Nanobody variants against a bacterial PilZ domain-containing protein

Target, a PilZ domain-containing protein: MSLFGSKSAVEPDRRVGARRPANARGVVCAPGLETACLIVDLSDAGMKLRLDRGGALPREVVVVDVAAGVAYPATVVWQRGQEAGLRQTGAKSLRGLAPARLIPARDAWLRAGGR

Starting nanobody (VHH): QVQLQESGGGLVQPGGSLRLSCAASGFTFSSSSNYWVRQAPEKGLEWVSTITSALGVTYYKDSVKGRFTVSRDNAKNTLYLQMNSLKPEDAAQYYCAKRWNDEFGGPDDEFTDIYRGQGTQVTVSS

Structure prediction before any mutation:
């Protein structure tokens, strides 16, 4: 414990009213799945989605941010109806050369109007 | 240990510009997603912008898209918000922020607390 840890930050805010720190059009991809979503929250390790349709997501998905041209490989942690929370490992660009495992996500990106 | 210190606020006329800065310490800045939030008098905190850690992907509240640009300088541990075409509704105390907890553990997880500094005031004269 730091003896002077009182200067680590101005006191953390108890609750942030900003429920939607991201608001991006996306596509959730997996084998046999390509469905529109909204990326409604994003952090260093997590992502929260609102899905256009209910239905269980597979454990492993790739989430495409259409405007940004990036894919987030992710694992579904929870789902309740049309909302899902994911663990994500960081954005991968869909512009230029894409690894083979991301080609289906790049194709979905292009179908959604990505350029 | 997380410390954030905002600066660069001031009084501007509508249509004017300001550049806010946030000096960061006490965490690995280059590996952290960072946020700008703001608070008008007697209102709650409002999210403004996000810049992600890896590829620097940026996100903006709809009402500021095209007018505000978030960026960072990892060598200086500094986050920036360039604000152009300022409007009276942009007047607020502006804070840079970092999430206290990066995981979204459940659908009823209400924990979205942030670290933020003391803020810097932006005033847009009528």
């Amino acid at each position: 414990m730091s003896l002077f840890g009182s200067k680590s930050a101005v006191e953390p805010d108890r609750r942030v009213g900003a429920r939607r720190p991201a608001n991006a059009r996306g596509v959730v991809c997996a084998p046999g799945l390509e469905t529109a979503c909204l990326i409604v929250d994003l952090s260093d390790a997590g992502m929260k989605l609102r899905l256009d349709r209910g239905g269980a997501l597979p454990r492993e998905v790739v989430v495409v941010d259409v405007a940004a041209g990036v894919a987030y490989p992710a694992t579904v942690v929870w789902q309740r109806g049309q909302e899902a929370g994911l663990r994500q490992t960081g954005a991968k660009s869909l512009r230029g050369l894409a690894p083979a495992r991301l080609i289906p996500a790049r194709d979905a990106w292009l179908r959604a109007g990505g350029r | 240990q997380v410390q954030l210190q905002e600066s660069g606020g001031g009084l501007v006329q509508p249509g004017g510009s300001l550049r806010l800065s946030c000096a960061a310490s006490g965490f690995t800045f280059s590996s952290s997603s960072n946020y700008w939030v703001r608070q008008a008098p007697e209102k709650g905190l409002e999210w403004v912008s996000t810049i992600t850690s890896a590829l620097g992907v940026t996100y903006y509240k709809d009402s500021v898209k095209g007018r505000f640009t978030v960026s960072r300088d990892n060598a200086k541990n500094t986050l920036y918000l360039q604000m152009n075409s300022l409007k009276p509704e942009d007047a607020a105390q502006y804070y840079c922020a970092k999430r206290w907890n990066d995981e979204f553990g459940g659908p009823d997880d209400e924990f979205t607390d942030i670290y933020r500094g003391q803020g810097t005031q932006v005033t847009v004269s009528s």

The site took in the target's loop around A18 to A22, the stretch from D41 to M47, strand residues such as D65, Y72, W78 and R80, and the loop from A91 to S93. All three CDRs of the starting nanobody made contact, and its framework residue W47 lay against target A18, R20, P21 and A22. No binding measurements enter this account, and every structure and effect is a prediction.

Numbering runs sequentially along each chain and follows no antibody scheme. All mutations were in the nanobody, and each variant was built on and compared with the running best, initially the starting design.

1. For Y to P at position 59, the computed result was weaker binding. This CDR2 tyrosine had rested against target A22, A24 and L42 and hydrogen bonded to D65 and Y72. The variant could not be placed reliably, but proline has neither the aromatic ring nor the hydroxyl, so it probably gave up both kinds of contact.

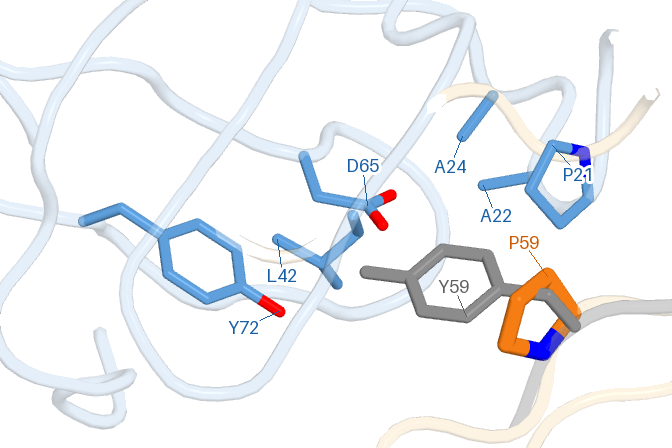
Y to P at position 59, overlaid on the earlier pose near target A22, L42, D65 and Y72, with the old side chain gray, the new one orange and target residues blue. These views use one predicted model apiece and draw its polar contacts as dashes; the text follows the consensus of the predictions, so the two can differ.

2. The mutation was F to G at position 104, and the predicted verdict was strongly destabilizing for binding. In CDR3, the phenylalanine had packed against target D41, L42, S43, G46 and M47, while its backbone hydrogen bonded to W78. No dependable pose emerged for glycine, which would likely leave that space empty and loosen the loop.

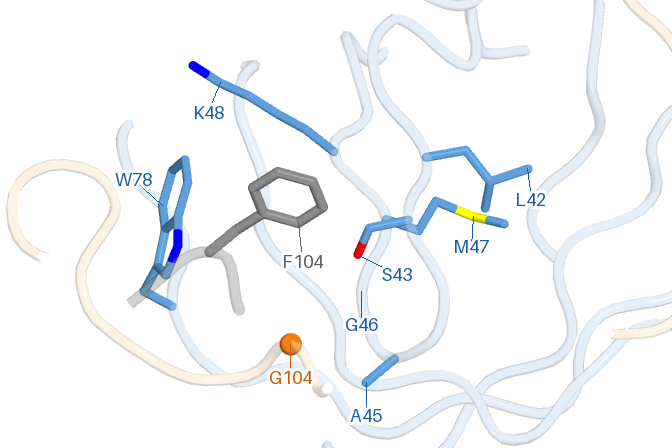
F to G at position 104, overlaid on the earlier pose near target L42, G46, M47 and W78.

3. With D to P at position 102, modelled binding was weaker than that of the running best. This CDR3 aspartate had sat against target S43 and the like-charged D44, with a backbone hydrogen bond to S43. The new arrangement was uncertain. Proline removes the charge but also restricts the backbone and lacks an amide hydrogen, which may have outweighed any relief from repulsion.

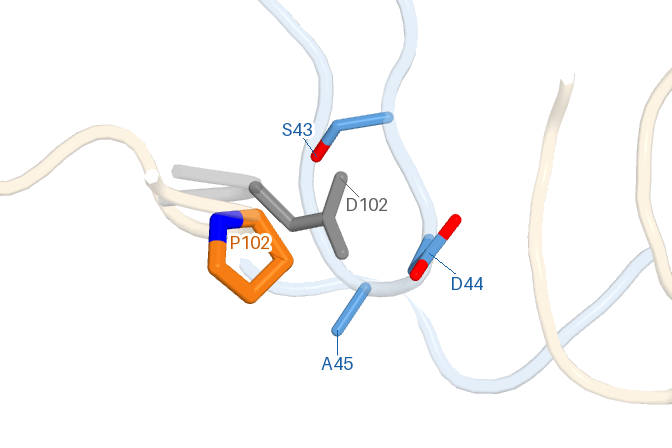
D to P at position 102, with target S43, D44 and A45.

4. For F to W at position 104, the calculation gave weaker binding. Tryptophan kept an aromatic ring, yet the complex had no well-defined geometry. A reasonable inference is that the space along target D41 to M47 suited a phenyl ring better than the larger indole.

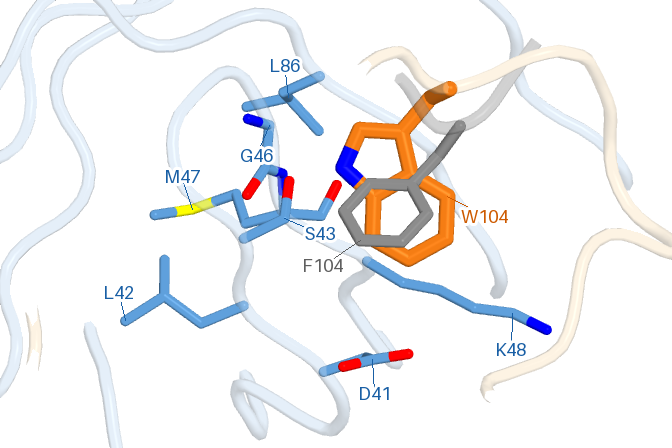
F to W at position 104, with target D41, L42, M47 and K48.

5. The mutation was L to W at position 55, predicted to be strongly destabilizing for binding. The CDR2 leucine had nestled against target A91, K92 and S93. Where the tryptophan would sit was unresolved, but its broad, rigid ring may have been too much to fit beside that loop.

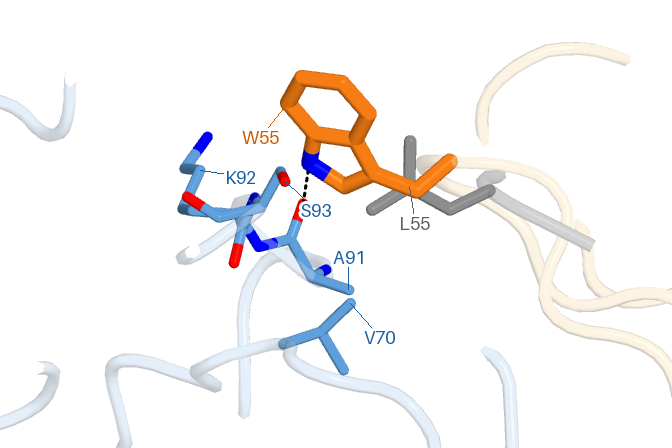
L to W at position 55, with target V70, A91, K92 and S93.

6. The variant with Y to N at position 35 was expected to bind more weakly than the running best. The CDR1 tyrosine had hydrogen bonded to the backbone of target L42. Asparagine can form hydrogen bonds too, but is probably too short to span the same gap, although there was no trustworthy pose to check.

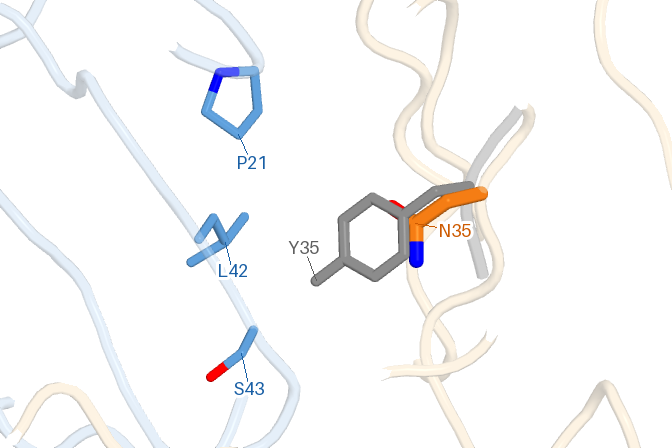
Y to N at position 35, with target P21, L42 and S43.

7. For F to N at position 104, computed binding was much weaker. The new contacts could not be assigned. A small polar amide would cover little of the surface that the ring had occupied around target L42, G46 and M47, and would be costly to remove from water without hydrogen-bonding partners.

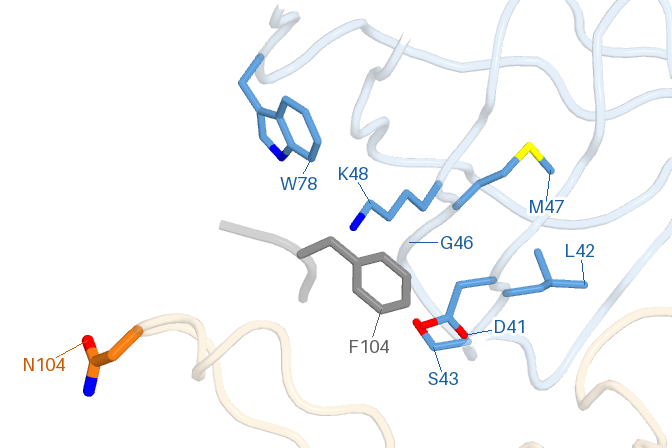
F to N at position 104, overlaid on the earlier pose near target L42, G46, M47 and W78.

8. The mutations were E to F at position 103, F to L at position 104 and D to T at position 108, and the predicted verdict was destabilizing. Nanobody E103 had made no lasting contact, whereas F104 had supplied ring packing and D108 a salt bridge to target R80. The variant had no settled placement. Losing the ring or the charge could have hurt, but these effects were not separated.

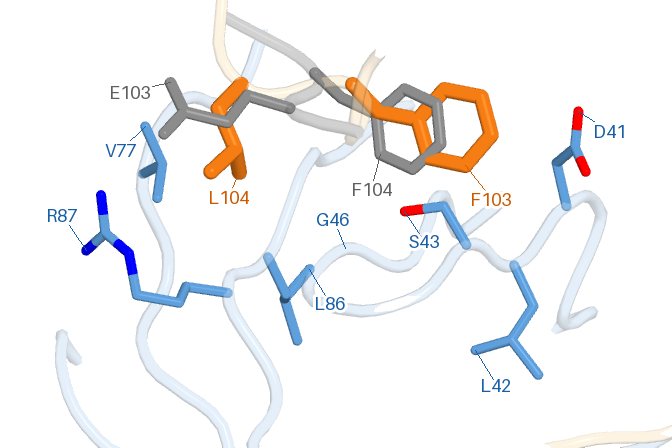
F to L at position 104 and E to F at position 103, with target L42, S43, V77 and R87.

9. With F to Q at position 104, predicted binding was weaker than that of the running best. Again no reliable pose replaced the ring's contacts along target D41 to M47. The penalty was smaller than for glycine or asparagine, perhaps because glutamine, like tryptophan, could fill more of the space without matching phenylalanine's fit.

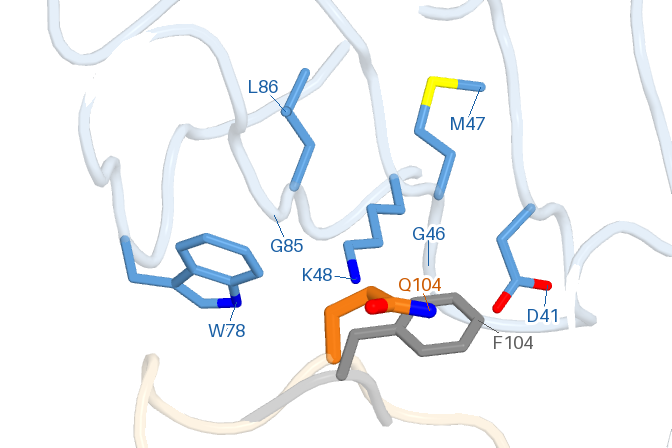
F to Q at position 104, with target D41, M47, K48 and W78.

10. For T to I at position 112, the computed result was tighter binding. The CDR3 threonine had lacked a steady partner, and isoleucine only grazed target R14, R15, V16 and D41. Elsewhere, nanobody L45 gained packing against target V16, and nanobody F111 against target G17. The more hydrophobic side chain may have helped this target loop settle onto the nanobody. This variant became the running best.

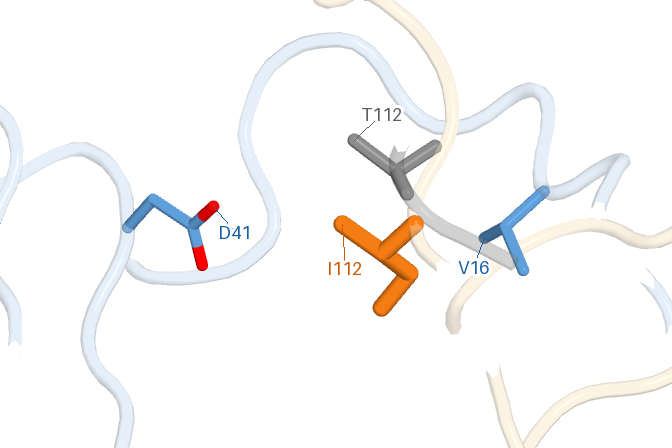
T to I at position 112, with target V16 and D41.

11. The mutations were L to Y at position 55, P to F at position 107 and E to I at position 110, together predicted to be strongly destabilizing. Nanobody L55 had contacted target V70, A91 and K92. In CDR3, P107 had lain against target W78 and R80, while E110 only brushed target A18. The new pose was unclear. Crowding at position 55 would echo the tryptophan variant, but any of the three could have contributed.

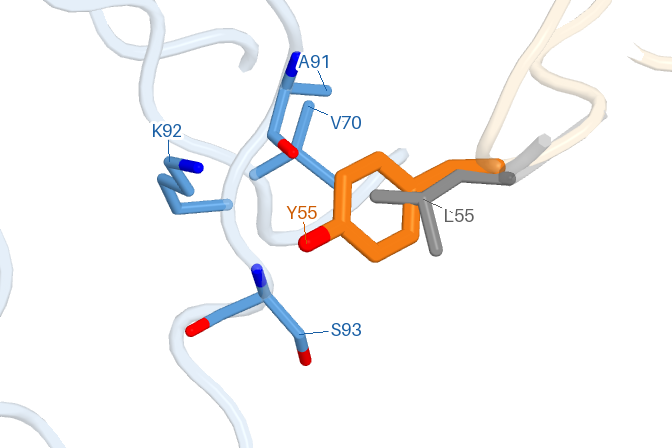
L to Y at position 55, overlaid on the earlier pose near target V70, A91, K92 and S93.

12. With V to M at position 57, F to L at position 104 and P to E at position 107, modelled binding was far weaker than that of the running best. The CDR2 valine had packed against target A68 and V70, the phenylalanine along target D41 to M47, and the proline against target W78 and R80. Three packing sites changed at once and no credible pose resulted, so the loss could not be apportioned.

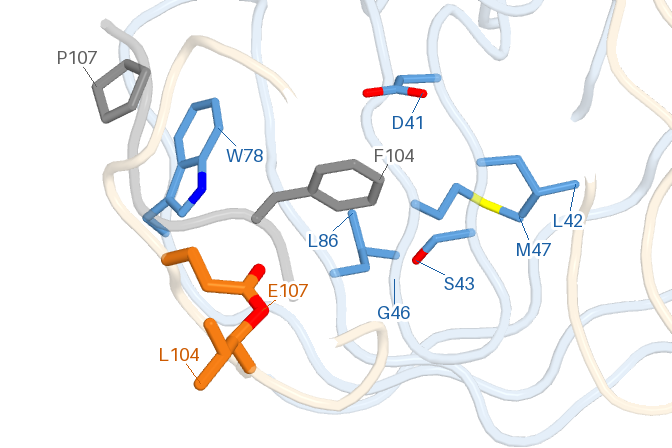
F to L at position 104 and P to E at position 107, overlaid on the earlier pose near target L42, M47 and W78.

13. For D to K at position 102, P to E at position 107 and D to W at position 109, the calculation gave much weaker binding. Nanobody D102 had made backbone hydrogen bonds to target S43 and G46, and nanobody D109 had just reached target K48. Lysine might seem a good partner for target D44, but any benefit may have been swamped by removing the proline beside target W78 or adding a bulky indole. The new contacts remained undetermined.

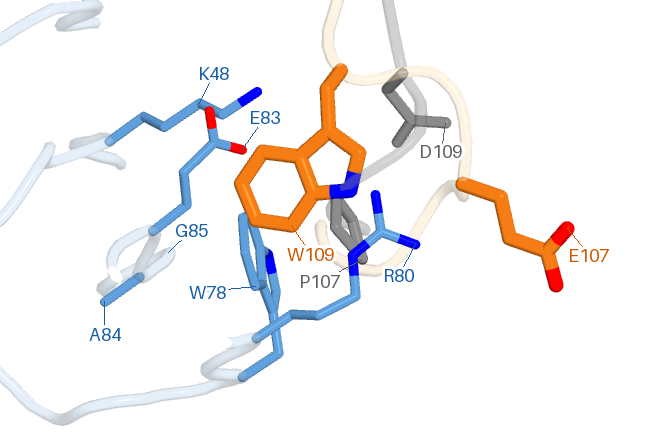
D to W at position 109 and P to E at position 107, overlaid on the earlier pose near target K48, W78 and R80.

14. The mutation was T to M at position 52, and the predicted verdict was stabilizing for binding. The CDR2 threonine had packed against target L42 alone, whereas methionine also reached S43. Its longer, flexible side chain plausibly filled the gap better. The gain came although nanobody D113 lost its packing against target R14, and nanobody R116 its salt bridge to target D13. M52 was carried forward alongside I112.

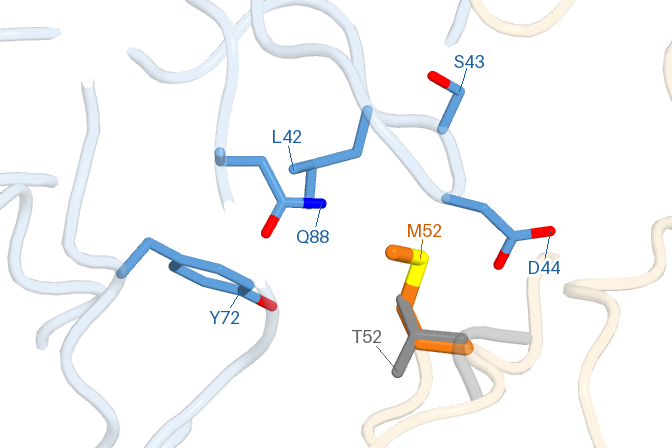
T to M at position 52, with target L42, S43, D44 and Y72.

15. With W to K at position 100, G to L at position 105 and I to L at position 112, expected binding was on par with that of the running best. In CDR3, lysine skimmed target E11 as tryptophan had. Position 105 exchanged a backbone hydrogen bond to target W78 for faint contact with W78 and R87, and position 112 kept its packing and backbone hydrogen bond with target A18. The similar contacts fitted the result, and the set was not kept.

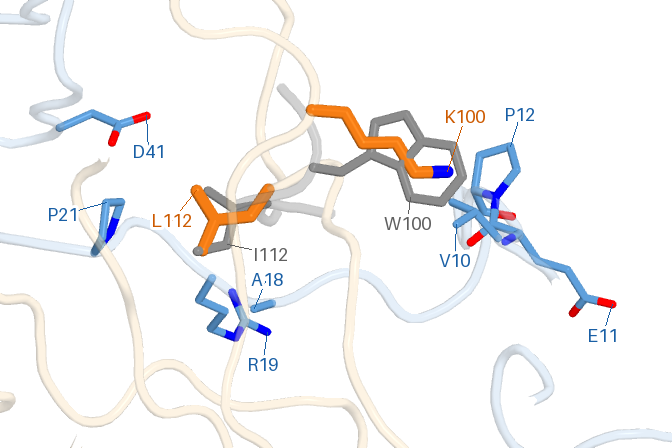
I to L at position 112 and W to K at position 100, with target E11, A18 and P21.

16. For W to K at position 100, G to S at position 106 and F to E at position 111, computed binding was tighter. Position 100 lost its faint contact with target E11, and position 111 its packing against target G17. Serine brushed only target W78, where glycine had also brushed K48, and nanobody D102 stopped packing against target D44. These contacts did not clearly explain the gain, and no mutation was tested alone. All three CDR3 mutations entered the running best.

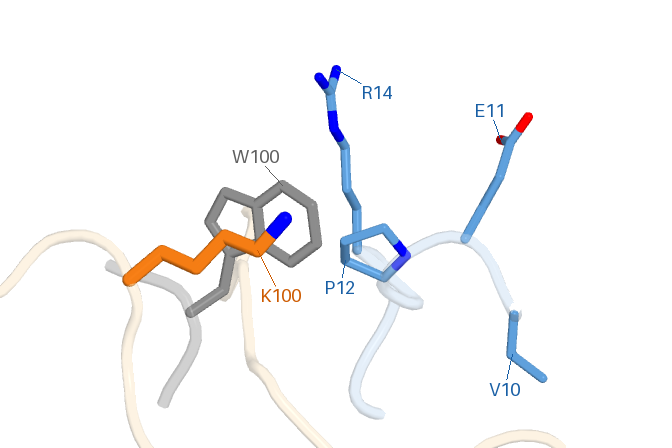
W to K at position 100, with target V10, E11, P12 and R14.

17. The mutation was I to L at position 112, and the predicted verdict was neutral for binding. Isoleucine had by then been resting against target V16 and P21, while leucine found no consistent partner. Hydrophobic character here may therefore have mattered more than any particular contact. Isoleucine was retained.

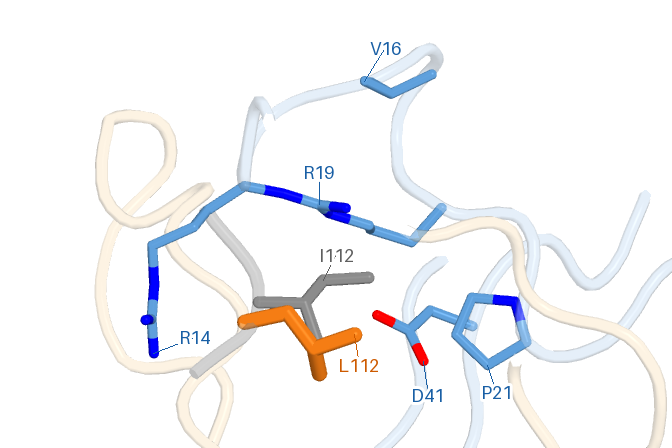
I to L at position 112, with target R14, V16 and P21.

The overall best was variant 16, predicted to bind far better than the start, with moderate confidence in its modelled interface. It carried T to M at position 52, W to K at position 100, G to S at position 106, F to E at position 111 and T to I at position 112.

Its sequence: QVQLQESGGGLVQPGGSLRLSCAASGFTFSSSSNYWVRQAPEKGLEWVSTIMSALGVTYYKDSVKGRFTVSRDNAKNTLYLQMNSLKPEDAAQYYCAKRKNDEFGSPDDEEIDIYRGQGTQVTVSS

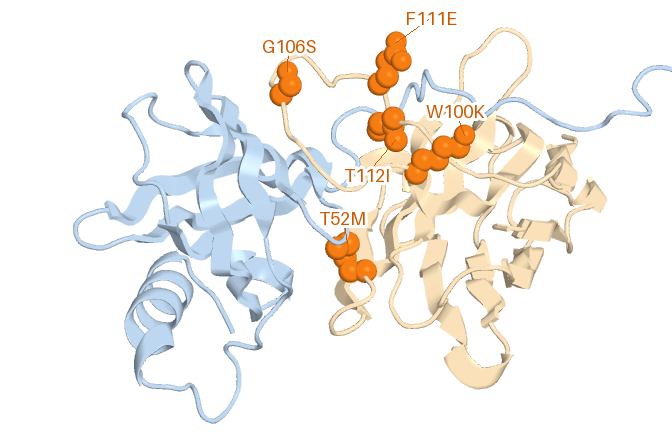
The whole final complex, with the target pale blue, the nanobody pale orange and side chains that differ from the start as orange spheres.

The predictions favored a binder that fitted closely around target D41 to M47. On the nanobody, that meant phenylalanine at 104, methionine at 52, a tyrosine at 35 long enough to reach the target backbone, and a residue at 102 able to keep its backbone hydrogen bonds. Around this core, they favored tyrosine at 59 for both packing and hydrogen bonding, leucine at 55, and isoleucine or leucine at 112. Nanobody K100, S106 and E111 were supported only as a group.

The final model also placed nanobody L45 and W47 along target V16 to A22, and nanobody P107 against target W78 and R80. Salt bridges ran from nanobody R99, D108 and D113 to target D41, R80 and R14, respectively, though none of these nanobody positions was tested alone. The predictions argued against proline at 59 or 102, tryptophan at 55, asparagine at 35, and every replacement tried for the phenylalanine at 104, especially glycine and asparagine.